User: What is the target, and where does the binder sit?

Reply: It is a phosphotyrosine phosphatase from a basidiomycete fungus. The site is mostly loops bearing tyrosines and charged residues, plus a helical patch.

User: Here are the starting sequences.

Target: MTLSVLVVCLGNICRSPMGEAVLKHVAEQRGIEIHVDSAGTAAYHAGEDPDDRTIATCKKHKVPIKHKARKVKEEDYTTFTHILASDKSNLSNLQYMKPDISTAEIRMWGSYLDGKPIGDPYYGGQDGFEEVYEQCVRYSNAFLDAVTKTDSE

Binder: QRRRRREEERERQKRRQRRMMEIAFHMLEEQGIYEQLHKLLQADSPEEVFRELMEYLAKNPEFAEELMRRL

Structure prediction before any mutation:
């Protein structure tokens, strides 16, 4: 099964573009083939680049990032194998918007490790974005560990 | 230069509108106004979100006043 992952937050400019970039980077470093995209539960930033602080954080860690914000669409629920919510509100809204035909596994990303949400750094300073980055690294590894394991071994 | 100034003004207005929408989503969730939150979530473009928000603000002046205070 080819892994295809959609990382989701509210506006798709802070948390989820960072998560997309970090997951791509971590998977590449581990030699794991994966398709990763990100989207928002709301459309109000559609067409925007990531937040400057998200870009700066990724640059600091030498993680490539390129994305234009977009809203989650009905097709995403069957195109992606996994949809990873940043927090409980994102998860609830993803379930609210879910179409009748949906095959993706939808979970809060932190449920693969510690069950904690990735908090919205929008109103905080640069330190909040660094914390999101560190969470994305940990959650990327936990996610990849979970989906590459096989019980048949 | 005059064309550049008009472009800068349009971008400032867009940023203000996006900030309004960001605050509105937060307030709607915070206050448990889920029917309206879900209406905004159904919108498929920034323009549609903004129109829906403006309609709500017109009908809910106390909410509008609080939003403007946070802006």
């Amino acid at each position: 099964m080819t892994l295809s992952v959609l990382v989701v937050c509210l506006g798709n400019i802070c948390r989820s573009p960072m998560g997309e970039a970090v997951l791509k980077h971590v998977a590449e470093q581990r030699g794991i083939e994966i398709h990763v995209d990100s989207a928002g539960t709301a459309a109000y930033h559609a067409g925007e680049d990531p937040d400057d602080r998200t870009i700066a954080t990724c640059k600091k860690h030498k993680v490539p990032i390129k994305h234009k914000a977009r809203k989650v669409k009905e097709e995403d629920y069957t195109t992606f194998t996994h949809i990873l919510a940043s927090d409980k509100s994102n998860l609830s809204n993803l379930q609210y918007m879910k179409p009748d035909i949906s095959t993706a596994e939808i979970r809060m990303w932190g449920s693969y490790l510690d069950g904690k949400p990735i908090g919205d750094p929008y109103y905080g300073g640069q330190d909040g974005f660094e914390e999101v980055y560190e969470q994305c690294v940990r959650y990327s590894n936990a996610f990849l560990d979970a989906v590459t394991k096989t019980d048949s071994e | 230069q005059r064309r550049r100034r008009r472009e800068e003004e349009r971008e400032r207005q867009k940023r203000r509108q996006r900030r309004m929408m960001e605050i509105a989503f937060h307030m709607l969730e915070e206050q448990g106004i889920y029917e309206q939150l879900h209406k905004l979530l159904q919108a498929d473009s920034p323009e549609e979100v903004f129109r829906e928000l403006m309609e709500y603000l017109a009908k809910n002046p106390e909410f509008a006043e609080e939003l403007m205070r946070r802006l």

What evidence do we have?

Reply: All structures and outcomes for this helical minibinder are predictions, with no measurements behind them. Each trial edits the incumbent, the best binder so far.

User: Could R18Q/L41F weaken the interaction?

Reply: Yes, it likely does. In helix 1, Gln18 reduces a salt bridge with target Glu48 to a hydrogen bond. In helix 2, Phe41 keeps leucine's contacts and adds target Leu10. The lost charge may outweigh that gain, but neither edit is isolated.

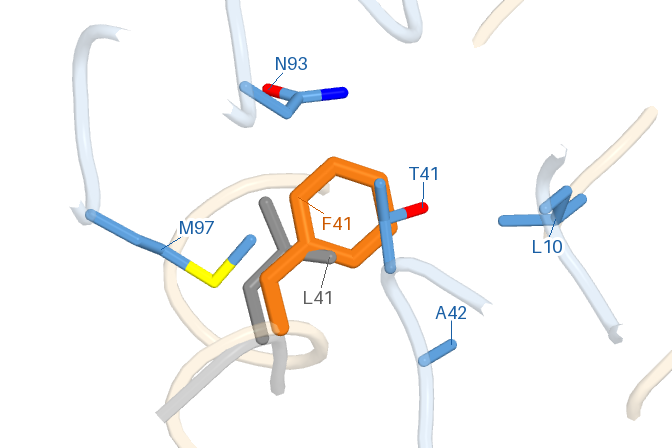
L41F near target Leu10, Thr41, Ala42 and Asn93, with the old side chain gray, the new orange and the target blue. These views use one predicted model apiece and draw its polar contacts as dashes; the description keeps to bonds found in a majority of the models.

User: Is F25Y/H38I favourable?

Reply: No, it is predicted to be unfavourable. Tyr25 in helix 1 still meets target Leu10, Ala42 and Tyr44, and Ile38 in helix 2 still meets target Tyr96. Binder Gln42 loses its backbone hydrogen bond to target Lys71, which may contribute.

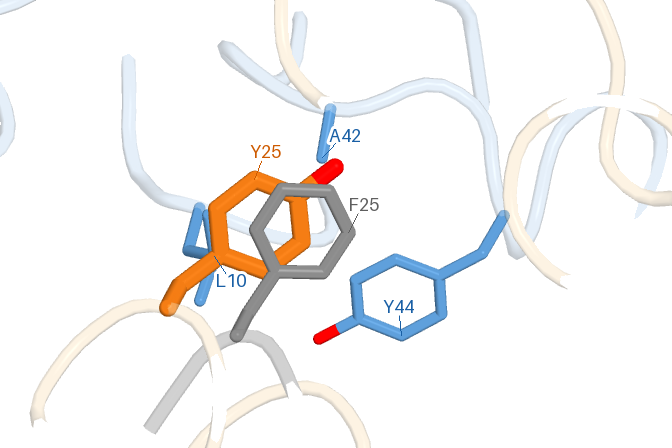
F25Y with target Leu10, Ala42 and Tyr44.

User: Does the binder do better with Y34Q?

Reply: Yes, predicted binding improves, making this the incumbent. Neither residue at this helix 2 position touches the target consistently, so contacts don't explain the gain.

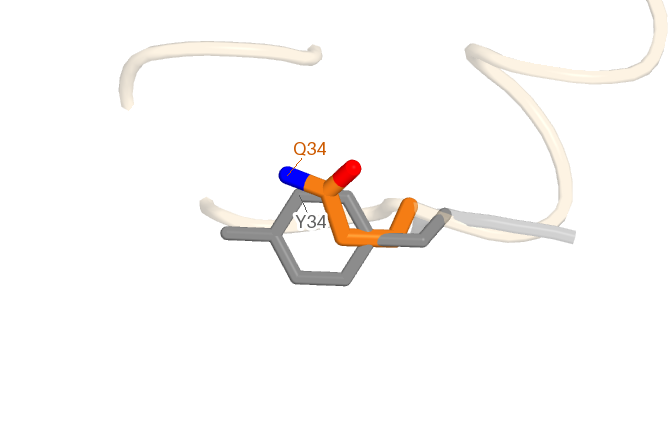
Y34Q, with no target residue close enough to draw.

User: Does binding survive H38R/V49S intact?

Reply: Yes, it is predicted to improve, and both edits carry forward. Arg38 keeps target Tyr96 and adds hydrogen bonds to target Ser92 and Asn93, plausibly through its longer reach. Ser49 in helix 3 keeps target Tyr44 but loses target Ala43. Either edit could contribute.

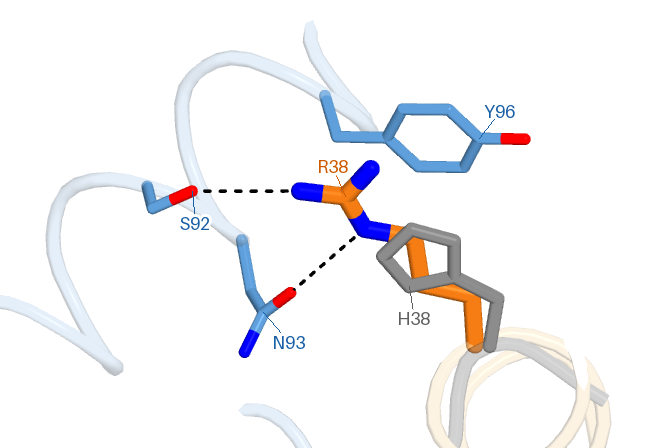
H38R with target Ser92, Asn93 and Tyr96.

User: Could E22A weaken the interaction?

Reply: Unlikely; it should stay similar, so the incumbent stands. Ala22 in helix 1 still touches target Tyr122 but gives up hydrogen bonds to target Tyr44 and His45. Removing a negative charge near target Asp120 may compensate.

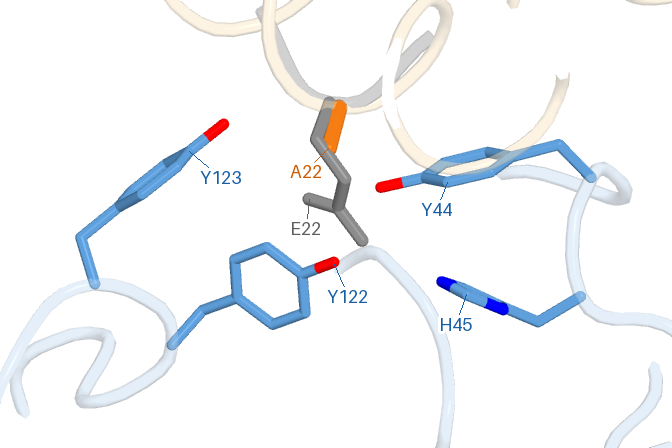
E22A with target Tyr44, His45, Tyr122 and Tyr123.

User: Is A43F a favourable change?

Reply: No, the prediction is unfavourable. The backbones of binder Gln42 and Ala43, where helix 2 runs into a loop, both stop hydrogen bonding to target Lys71. The ring only grazes the target, and its bulk may displace the loop.

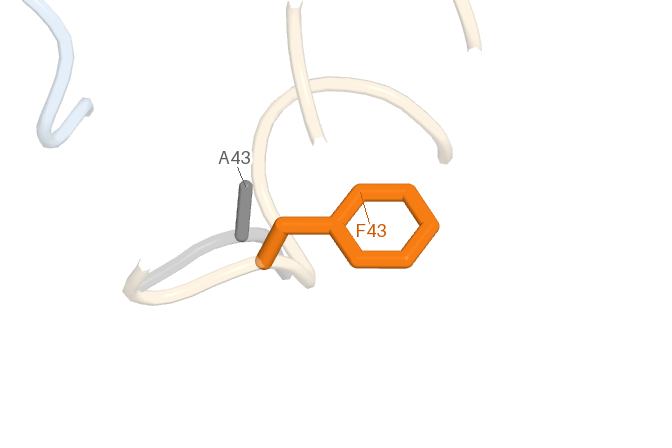
A43F, with no target residue near enough to show.

User: Is binding better with E29D/L41W?

Reply: No, it is predicted to be far worse. The shorter Asp29 in helix 1 loses the hydrogen bond to target Ser89. Trp41, perhaps too large, loses target Thr41 and Ala42. Binder Arg38 also lets go of target Ser92.

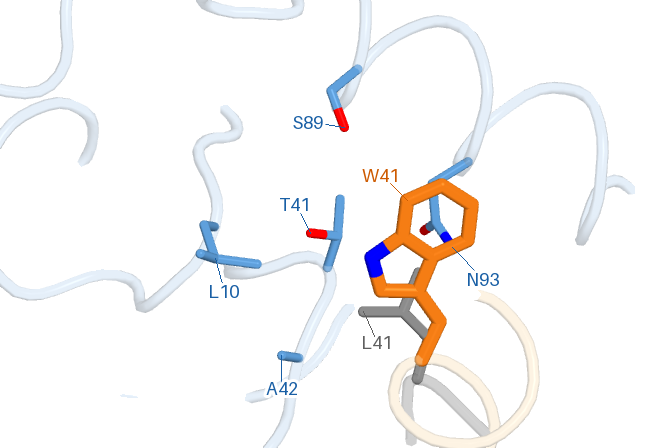
L41W with target Leu10, Thr41, Ala42, Ser89 and Asn93.

User: Does binding survive R18Y/S45V?

Reply: No, it weakens greatly in the model, despite new contacts with target Tyr123. Tyr18 replaces the salt bridge to target Glu48 with a hydrogen bond, again suggesting that charge matters. Val45, like serine, only brushes target Ala43, but could disturb the binder's loop.

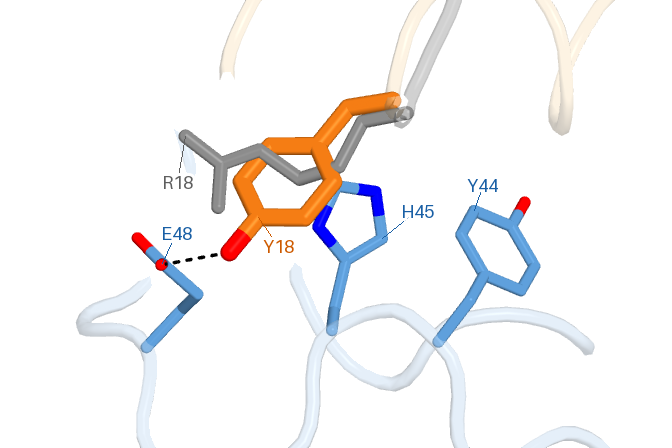
R18Y with target Tyr44, His45 and Glu48.

User: Could E22D weaken the interaction?

Reply: Unlikely; it should stay similar, and Glu22 remains. Asp22 keeps the hydrogen bonds to target Tyr44 and His45, adds one to target Tyr122, and sits clear of target Asp120. Contacts don't explain why that brings no gain.

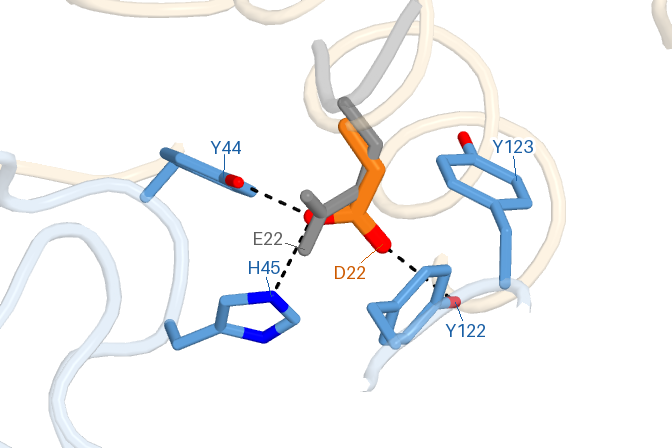
E22D with target Tyr44, His45, Tyr122 and Tyr123.

User: Is E22A/A43I favourable?

Reply: No, it is predicted to be strongly unfavourable. Ala22 drops its hydrogen bonds, and binder positions 42 and 43 again release target Lys71, despite gains at target Tyr123. E22A alone is neutral on this incumbent, which implicates the branched Ile43 or the combination.

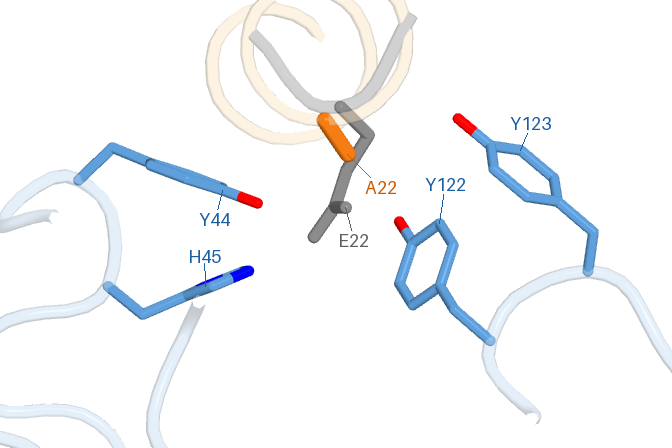
E22A with target Tyr44, His45, Tyr122 and Tyr123.

User: Does the binder do better with R38A?

Reply: No, predicted binding is worse. Ala38 still touches target Tyr96 but cannot hydrogen bond to target Ser92 or Asn93. This lone edit supports the value of arginine's polar tip.

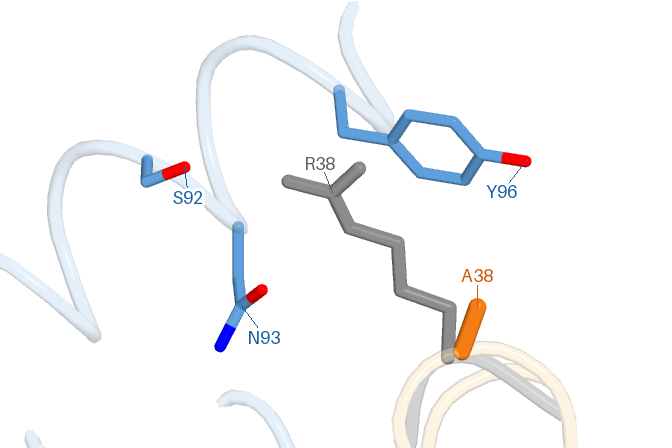
R38A with target Ser92, Asn93 and Tyr96.

User: Does binding survive D44M/S49K intact?

Reply: No, predicted binding falls sharply, and the binder cannot be placed reliably, so its new contacts are unknown. Methionine cannot replace loop residue Asp44's salt bridge with target Lys71, and Lys49 might crowd target Tyr44.

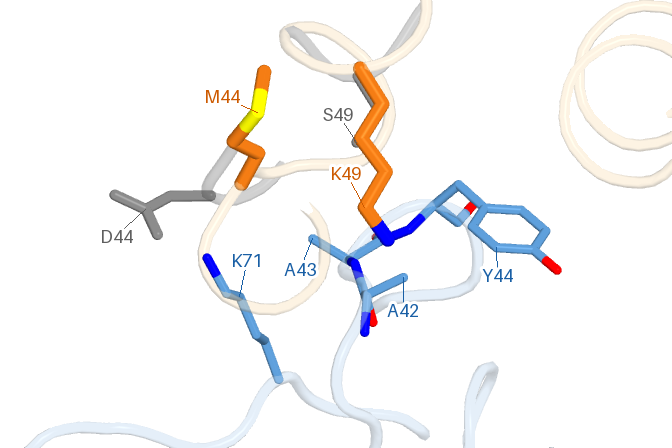
D44M/S49K laid onto the earlier design's pose, with target Ala42, Ala43, Tyr44 and Lys71.

User: Could F25H/L37M weaken the interaction?

Reply: Unlikely; it should strengthen it, and this becomes the incumbent. His25 keeps target Leu10, loses target Ala42 and hydrogen bonds to target Tyr44, which binder Glu22 releases. Met37 in helix 2, like leucine, only skims target Asn93. Binder Ile23 gains target Tyr123 and binder Leu40 gains target Tyr44, while binder Leu41 loses target Thr41. Histidine's polar ring may drive this rearrangement, but the credit cannot be divided.

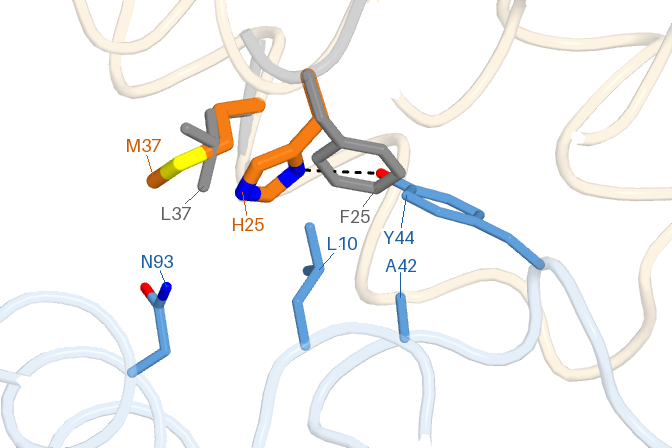
F25H/L37M with target Leu10, Ala42, Tyr44 and Asn93.

User: Is I23M/Q31K favourable?

Reply: It is predicted to be neutral, so neither helix 1 edit stays. Met23 preserves the contact and backbone hydrogen bond with target Tyr123, and position 31 still has no steady partner. Binder Arg18 and Arg19 shift their contacts without evident benefit.

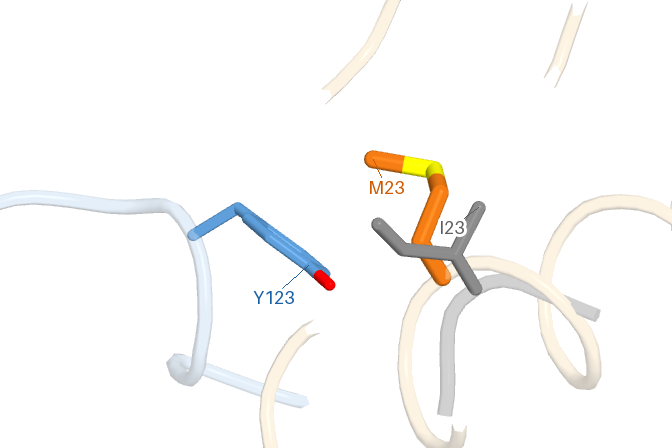
I23M with target Tyr123.

User: Is binding better with E22K/S45G?

Reply: No, it is computed to be far worse. Lys22 gains a salt bridge with target Asp120 but loses target His45. Binder Arg38 releases target Asn93, and the backbone bonds from binder positions 42 and 43 to target Lys71 disappear. Flexible Gly45 may loosen the loop, or lysine may shift the binder.

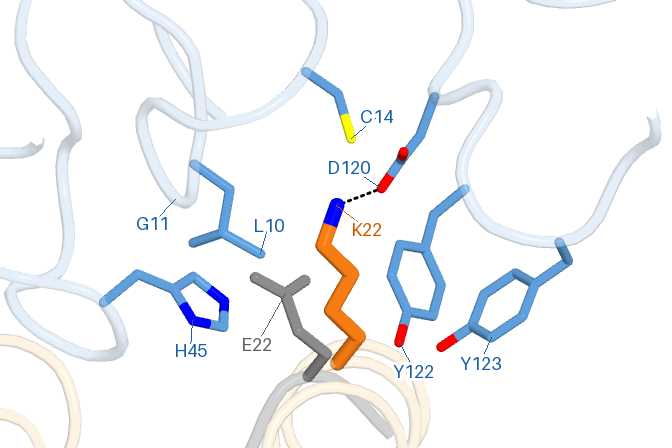
E22K with target His45, Asp120, Tyr122 and Tyr123.

User: Does binding survive E22A on this incumbent?

Reply: No, predicted binding weakens greatly. Ala22 loses target His45, though it keeps target Tyr122 and gains a backbone bond to target Tyr123. The same edit is neutral before F25H/L37M, so the rearranged interface may depend more on the His45 bond.

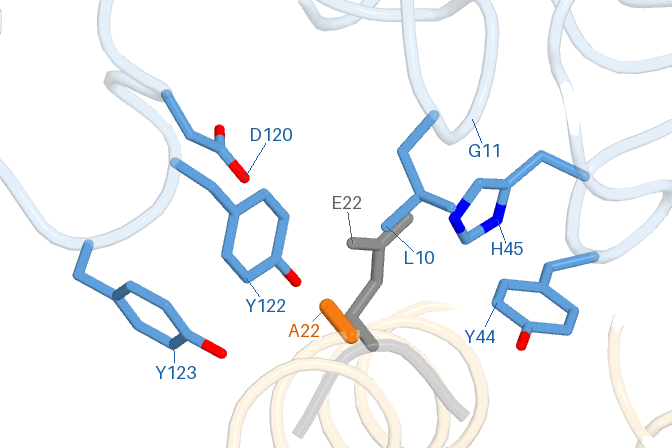
E22A with target Tyr44, His45, Asp120, Tyr122 and Tyr123.

User: Could R19A/D44E weaken the interaction?

Reply: Unlikely; it should stay similar, leaving the incumbent in place. Position 19 in helix 1 only grazes target Tyr122 and Tyr123 either way. Glu44 keeps the salt bridge to target Lys71, suggesting that either acid serves.

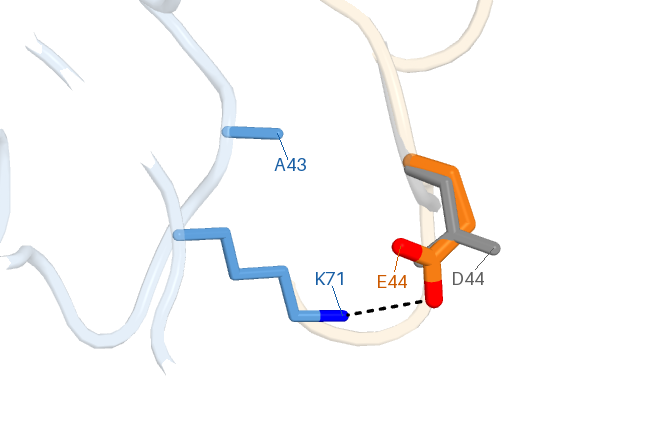
D44E with target Ala43 and Lys71.

User: Which design is best overall?

Reply: The one carrying F25H/Y34Q/L37M/H38R/V49S, predicted to bind far better than the start, with a confidently modelled interface.

Final binder: QRRRRREEERERQKRRQRRMMEIAHHMLEEQGIQEQMRKLLQADSPEESFRELMEYLAKNPEFAEELMRRL

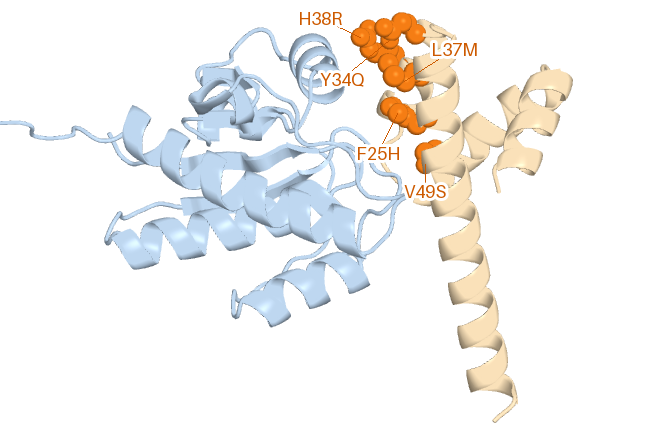
The final complex, with the target pale blue, the binder pale orange and side chains that differ from the start as orange spheres.

User: What does this target want from a binder?

Reply: Along helix 1, the predictions favour positive Arg18 against target Glu48, Glu22 bonding to target His45, and Glu29 reaching target Ser89. They favour the polar ring of His25 at target Tyr44, a residue also surrounded by binder Met21, Leu40, Pro46 and Ser49. Hydrophobic Ile23 or methionine suits target Tyr123.

In helix 2, they favour a long hydrogen bond donor, Arg38, at target Asn93 and Tyr96, with medium-sized Leu41 against target Ala42. Target Lys71 is best held by the backbone of binder residues 41 to 43, with small Ala43 and an acid at 44. Gln34 is favoured for reasons the contacts leave open.

They disfavour bulk at binder position 43 and alanine at 38, or at 22 in the final interface. On evidence from paired edits only, they also disfavour removing the charge at 18 or 44, shortening 29, enlarging 41, replacing Ser45, and placing lysine at 22 or 49.